# Mutating a minibinder against a bacterial peroxiredoxin

The target is a peroxiredoxin from the Terrabacteria group: MSDQSLHELPPDLPAPEDDGAADGLEGRAVPAIALESTTGEKVDLATAGQGTLVVYVYPRTGTPGQPLPPGWQQAPGAFGCTAENCAFRDHARQLAEVGARVLGVSAQPLGEQLEFAAREQMPYPLLNDSRLALAETLALPTFEIAGMRLYRRLTFVAHRGKIERVFYPVFPPDEHPRDVVAWLAERKLR

The starting design is a 64-residue minibinder: GFEDYSEEEIERLLRRLKPRMDAEDQEEADEFFARYKRARNNGDEREIRLLLAILAGFFRNFGQ

Backbone model:
Amino acid sequence: MSDQSLHELPPDLPAPEDDGAADGLEGRAVPAIALESTTGEKVDLATAGQGTLVVYVYPRTGTPGQPLPPGWQQAPGAFGCTAENCAFRDHARQLAEVGARVLGVSAQPLGEQLEFAAREQMPYPLLNDSRLALAETLALPTFEIAGMRLYRRLTFVAHRGKIERVFYPVFPPDEHPRDVVAWLAERKLR
Amino acid sequence: GFEDYSEEEIERLLRRLKPRMDAEDQEEADEFFARYKRARNNGDEREIRLLLAILAGFFRNFGQ
Repeated sequence: MSDQSLHELPPDLPAPEDDGAADGLEGRAVPAIALESTTGEKVDLATAGQGTLVVYVYPRTGTPGQPLPPGWQQAPGAFGCTAENCAFRDHARQLAEVGARVLGVSAQPLGEQLEFAAREQMPYPLLNDSRLALAETLALPTFEIAGMRLYRRLTFVAHRGKIERVFYPVFPPDEHPRDVVAWLAERKLR
Repeated sequence: GFEDYSEEEIERLLRRLKPRMDAEDQEEADEFFARYKRARNNGDEREIRLLLAILAGFFRNFGQ
């Protein structure tokens, strides 16, 4: 697969299994954690979560022309961060139409997120959690690969300061933002 | 933006802000600045614009 771009999902990626790691998240308060971001704004999740907020948590975006970490394509749920981020970007208007703000979160180094956001023209902040503050406070699932501890792919929807819905595991990552838009559209009708 | 800053002005700003960064952020910022210098030496205009955007992100996060 030497010609495969980061925007395309390889065939036969291993699907992550639901290990139950997110079972306790619905109903929890959004923590008062302020994170650095790709826009330079420090974003407090509790404040942002007073409205309707989509927070998607992803392992690590790759850089074109750089090798992937060893074992990346074989680690369930690891591949697809570029596809997921770009698909959320491409659904940003639909999310706004259903009343939601969207933010991405990763534990990758800040400079990698800054590079990604500039290259892919991300229109909203990507938040940096290289200190794993969300793992500490919400027990979000992580995995280790190539000397890094990274988040497993997960999305939560917050409203009025509480986590209202959790999507976990997330697969495939490029189709996931459509599912989030659909869930929010149905919620709005209720 | 920083597109009007000389290479020397960018370097001075980075040196001033680095004490506000942890070691990992400092190492990243230094590497991106080294890439910026190489891009300027090579005349790679697209790479220059990308690297200025990245460095500006560091400056916004640590200069406020």

The site includes a target helix bearing L110, G111, L114, E115 and R119, with P109 just before it, and a loop running through E36, S37, T39 and G40. The binder's second helix brings E28 and F32 to G111. Its third lays L50, I54, F58 and F62 along the target helix, while R60 and N61 meet the loop.

All structures and changes in binding described here are computed, not measured. Each mutant is compared with the reference, meaning the best design so far.

## F32Y

Set against the starting design, the F32Y mutant is predicted to be a stronger binder. Binder F32, in helix 2, packs against target G111. Tyrosine keeps that contact and adds a hydrogen bond to the G111 backbone, which glycine's lack of a side chain probably leaves accessible. Binder E28 also gains a bond to the backbone of target L110. This mutant becomes the reference.

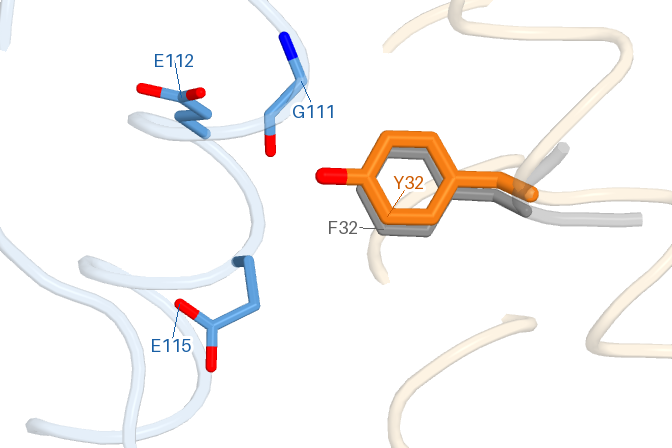
F32Y near target G111, E112 and E115, with the old side chain gray, the new one orange and target residues blue. The close-ups each come from a single predicted structure, whose polar contacts are dashed; the text goes by what most predictions agree on, which may be fewer bonds.

## F58M

With F58M in place, the target is predicted to be engaged far worse than by the reference. Binder F58, in helix 3, rests on target L110, G111 and L114, whereas the mutant has no reliable binding pose. A flexible methionine may be a poor substitute for a broad, rigid ring.

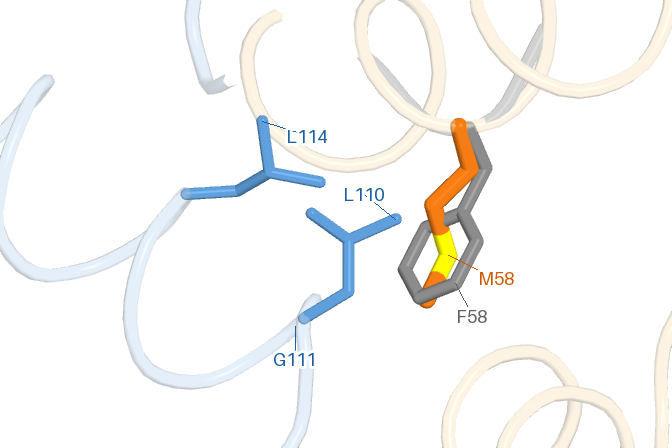
F58M near target L110, G111 and L114.

## E28D

The E28D mutant is expected to bind far less tightly. Binder E28 packs against target P109 and G111 and hydrogen-bonds to the backbone of L110, G111 and E112. This is the start of a helix, where free amide groups welcome a carboxylate. Aspartate keeps the charge but yields no dependable pose, perhaps because it falls one methylene short.

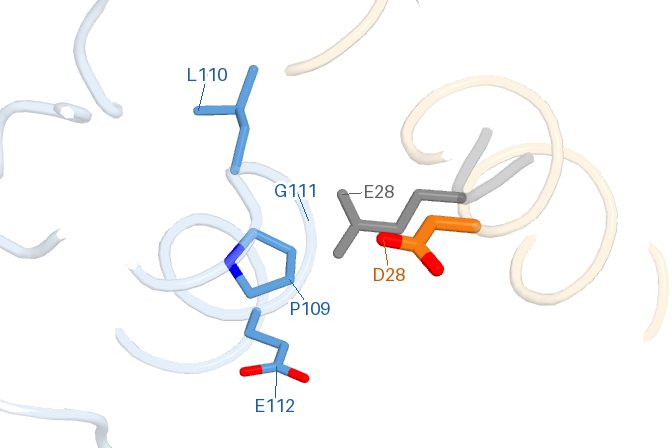
E28D near target P109, L110, G111 and E112.

## F58I

In silico, F58I drops affinity far below the reference's. With the binder's ring removed from target L110, G111 and L114, the model cannot settle on a complex. Isoleucine is hydrophobic too, so shape and size seem to matter here.

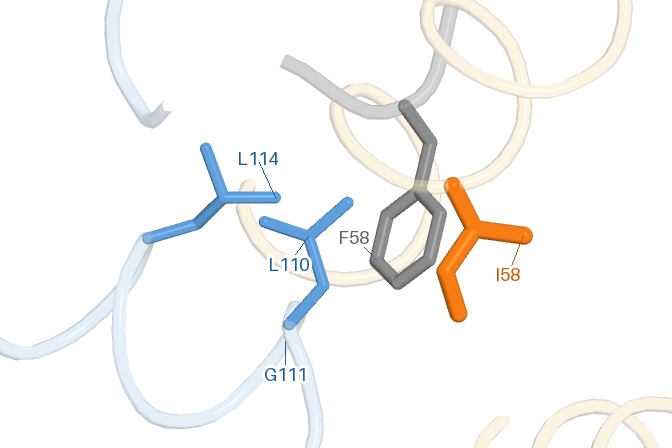
F58I near target L110, G111 and L114.

## I54T

The prediction for I54T is, in short, much worse. Binder I54, in helix 3, lies against target L114 and E115, and threonine leaves the placement uncertain. Its hydroxyl may be costly to bury against a leucine.

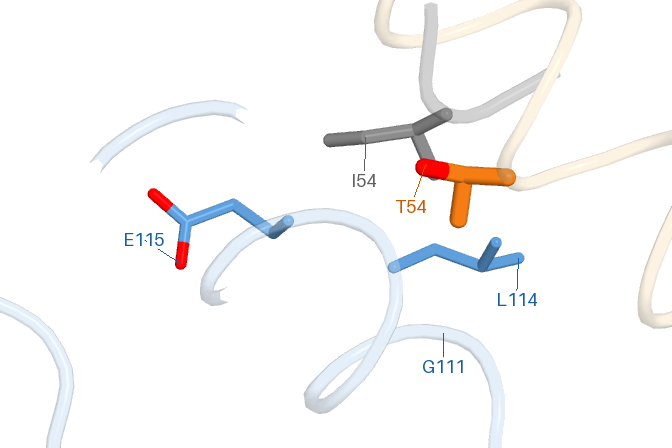
I54T near target G111, L114 and E115.

## F2Y/L13E/Y32F

The F2Y/L13E/Y32F mutant is a weaker binder than the reference in the model. Binder positions 2, in a loop, and 13, in helix 1, make no lasting target contact before or after. F32 still touches target G111 but loses the hydrogen bond. That agrees with the F32Y result, although the other two mutations could contribute.

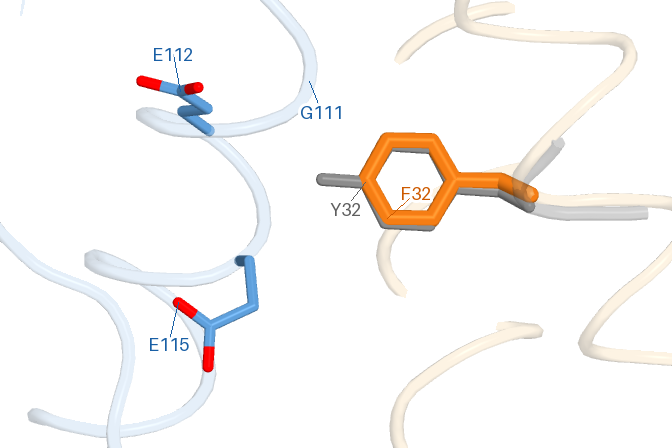
Y32F near target G111, E112 and E115.

## E28K/I54V/F58L

With E28K/I54V/F58L, predicted engagement is far worse, and the binder adopts a different pose. Its K28 forms a salt bridge with target E186, V54 packs on A185 and E186, and L58 finds no stable partner. Lysine cannot accept the backbone hydrogen bonds that glutamate did, but this mutant cannot separate the three effects.

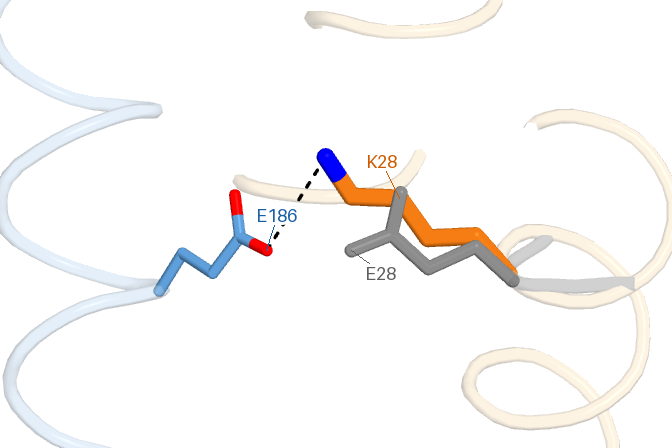
E28K near target E186, with the old binder laid onto the new pose.

## I54V

Taken alone, I54V is expected to bind more tightly than the reference. Binder V54 keeps the contacts with target L114 and E115, while binder Y32 now reaches E115 and L50 gains packing against A118 and R119. The smaller side chain may let the helices sit closer. Valine has nearly threonine's shape, which suggests that polarity was the trouble with I54T. The reference now carries F32Y/I54V.

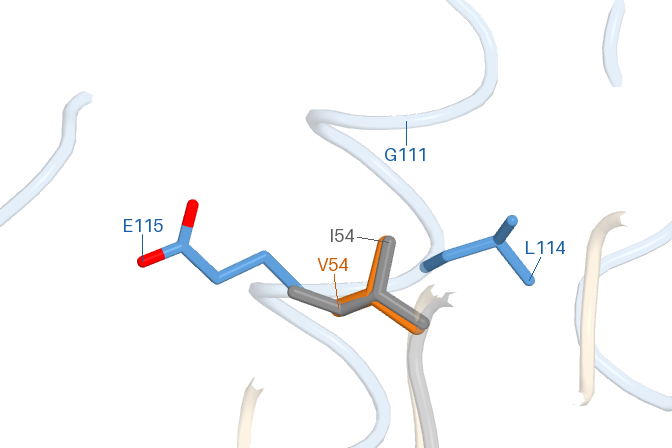
I54V near target G111, L114 and E115.

## F58L

Computed affinity declines steeply with F58L. Binder L58 still meets target L110 and L114 but misses G111. Binder N61 picks up L110 yet loses its bond to the S37 backbone, and both E28 and F62 lose contacts with L110. The aromatic ring appears to position its neighbors as well as cover the surface.

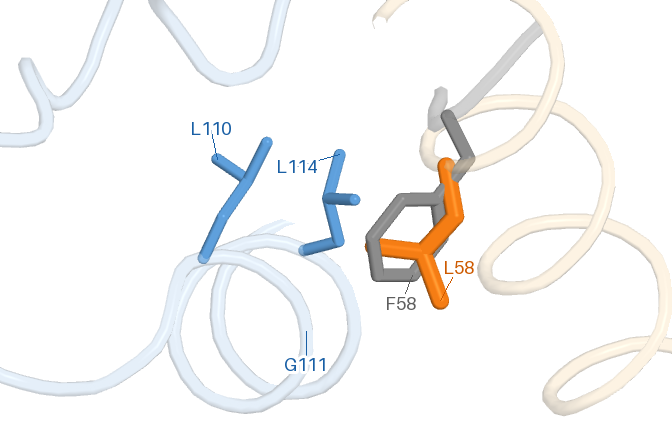
F58L near target L110, G111 and L114.

## L50F

The modelled verdict on L50F is much worse. Both side chains, in binder helix 3, pack against target E115, A118 and R119, so the differences lie elsewhere. Binder E28 and Y32 each lose a backbone hydrogen bond, F58 leaves target L110, and binder D25 approaches the like-charged target E36. New packing by binder E24 and N61 does not compensate. The bulkier ring probably shifts the whole binder.

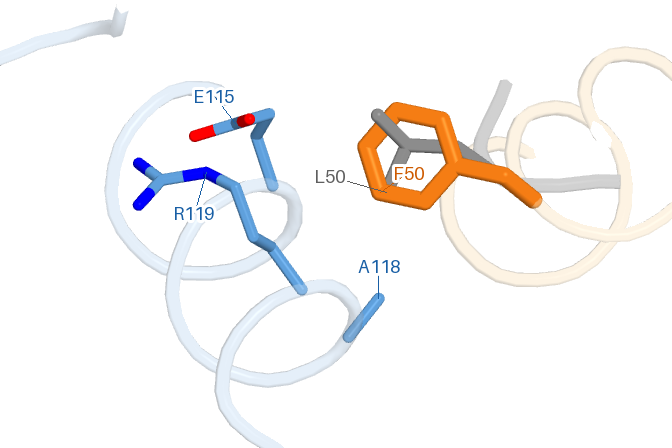
L50F near target E115, A118 and R119.

## N61D

Against the reference, N61D is predicted to be a far weaker binder, with no convincing pose. Binder N61, in helix 3, touches target E36 and G40 and hydrogen-bonds to the S37 backbone. Aspartate cannot donate a side-chain hydrogen bond and would put negative charge beside E36, and either could explain the loss.

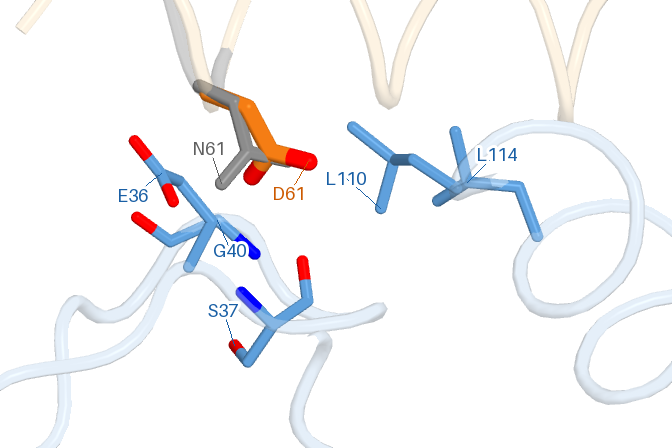
N61D laid onto the earlier design's pose, near target E36, S37, G40, L110 and L114.

## A23P/A53K/R60K

With A23P/A53K/R60K in place, the modelled binder engages the target better than the reference does. Binder position 23, in helix 2, stays clear of the target. In helix 3, A53 only grazes target A118, whereas the longer K53 packs against it. K60 trades arginine's hydrogen bond to the T39 backbone for packing on G40. No single mutation can take the credit, and all three join the reference.

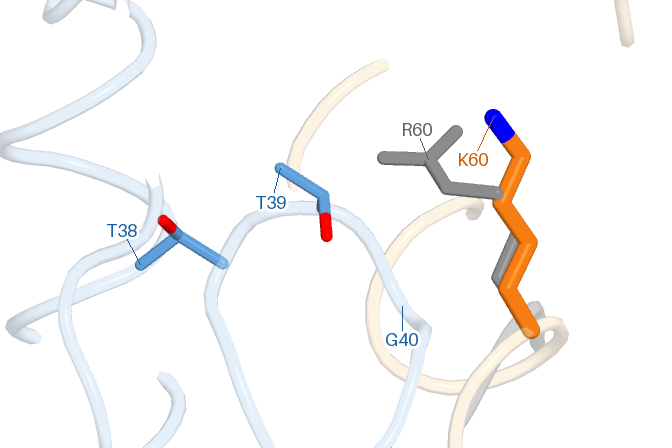
R60K near target T38, T39 and G40.

## E31F

The E31F mutant is expected to bind far less tightly. Binder E31, in helix 2, has no persistent target contact, yet phenylalanine here leaves no trustworthy pose. The contacts do not explain this result.

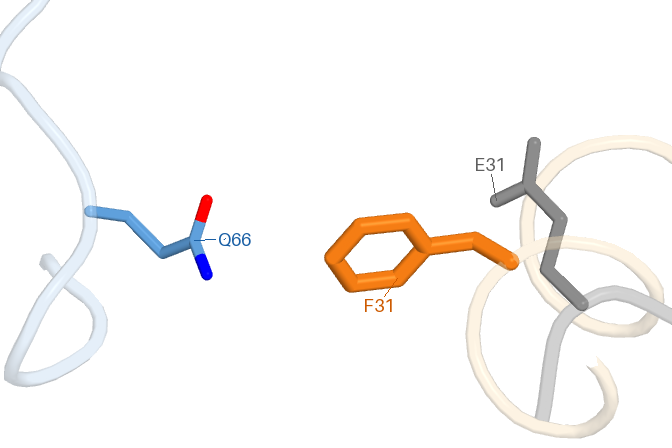
E31F near target Q66.

## F58L

In silico, F58L on the current reference lowers affinity sharply. Leucine again keeps target L110 and L114 but not G111, and binder E28 again loses its bond to the L110 backbone. Binder K60 gains a bond to the T39 backbone and N61 touches L110, but these evidently cannot make up for the ring.

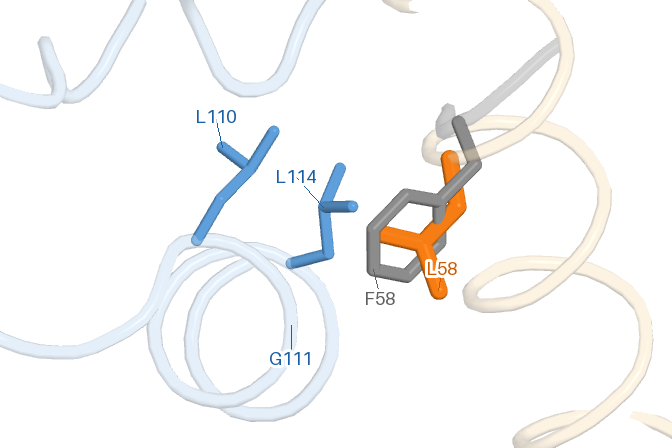
F58L near target L110, G111 and L114.

## R15E

In a word, R15E is predicted to be neutral. Neither side chain at this position in binder helix 1 holds a contact with the target, which is probably why reversing the charge matters so little. The reference keeps R15.

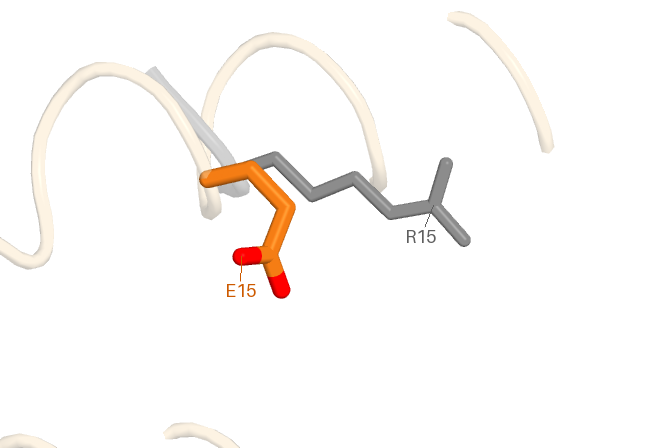
R15E, with no target residue close enough to be drawn.

## E28A

The E28A mutant is computed to be a far weaker binder than the reference. Alanine only brushes target G111 and makes none of glutamate's backbone hydrogen bonds. Binder Y32, R35 and L50 also lose their hydrogen bond, salt bridge and packing, respectively, with target E115, though N61 gains L110. Together with E28D, this suggests that the site needs both the carboxylate and its reach.

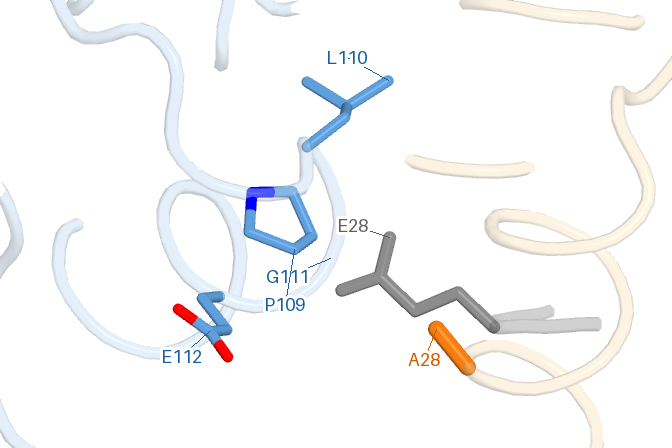
E28A near target P109, L110, G111 and E112.

## The final design

The best design carries A23P/F32Y/A53K/I54V/R60K and is predicted to bind far better than the start, with a confidently modelled interface: GFEDYSEEEIERLLRRLKPRMDPEDQEEADEYFARYKRARNNGDEREIRLLLKVLAGFFKNFGQ

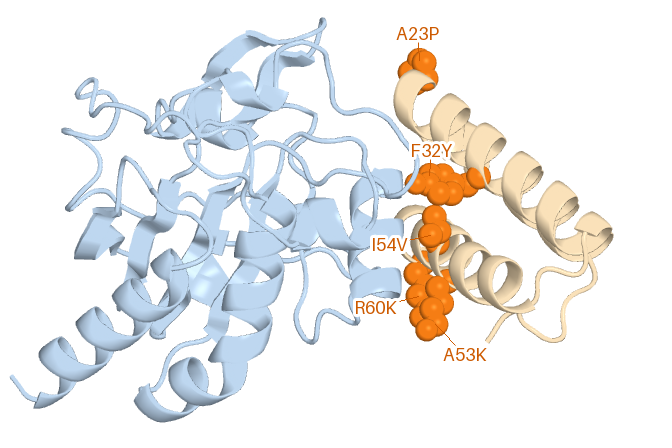
The whole final complex, with the target pale blue, the binder pale orange and side chains that differ from the start as orange spheres.

## What this target wants

The predictions favor a binder built around the start of the target's L110 helix. They call for glutamate at binder position 28 to bond with the exposed backbone, tyrosine at 32 to bond with G111 and E115, and phenylalanine at 58 to cover L110, G111 and L114. Farther along, modest hydrophobic side chains fare best: valine at 54 and leucine at 50. At the target's loop, neutral asparagine is preferred to aspartate at 61.

Binder K53 and K60 are favored only as a set with P23. The final model also pairs binder D22 and D25 with target R131, and binder R35 with target E115, but these salt bridges were not tested directly.

The predictions argue against shortening E28, replacing F58 with an aliphatic side chain or methionine, and placing a hydroxyl at 54, a negative charge at 61, or phenylalanine at 31 or 50.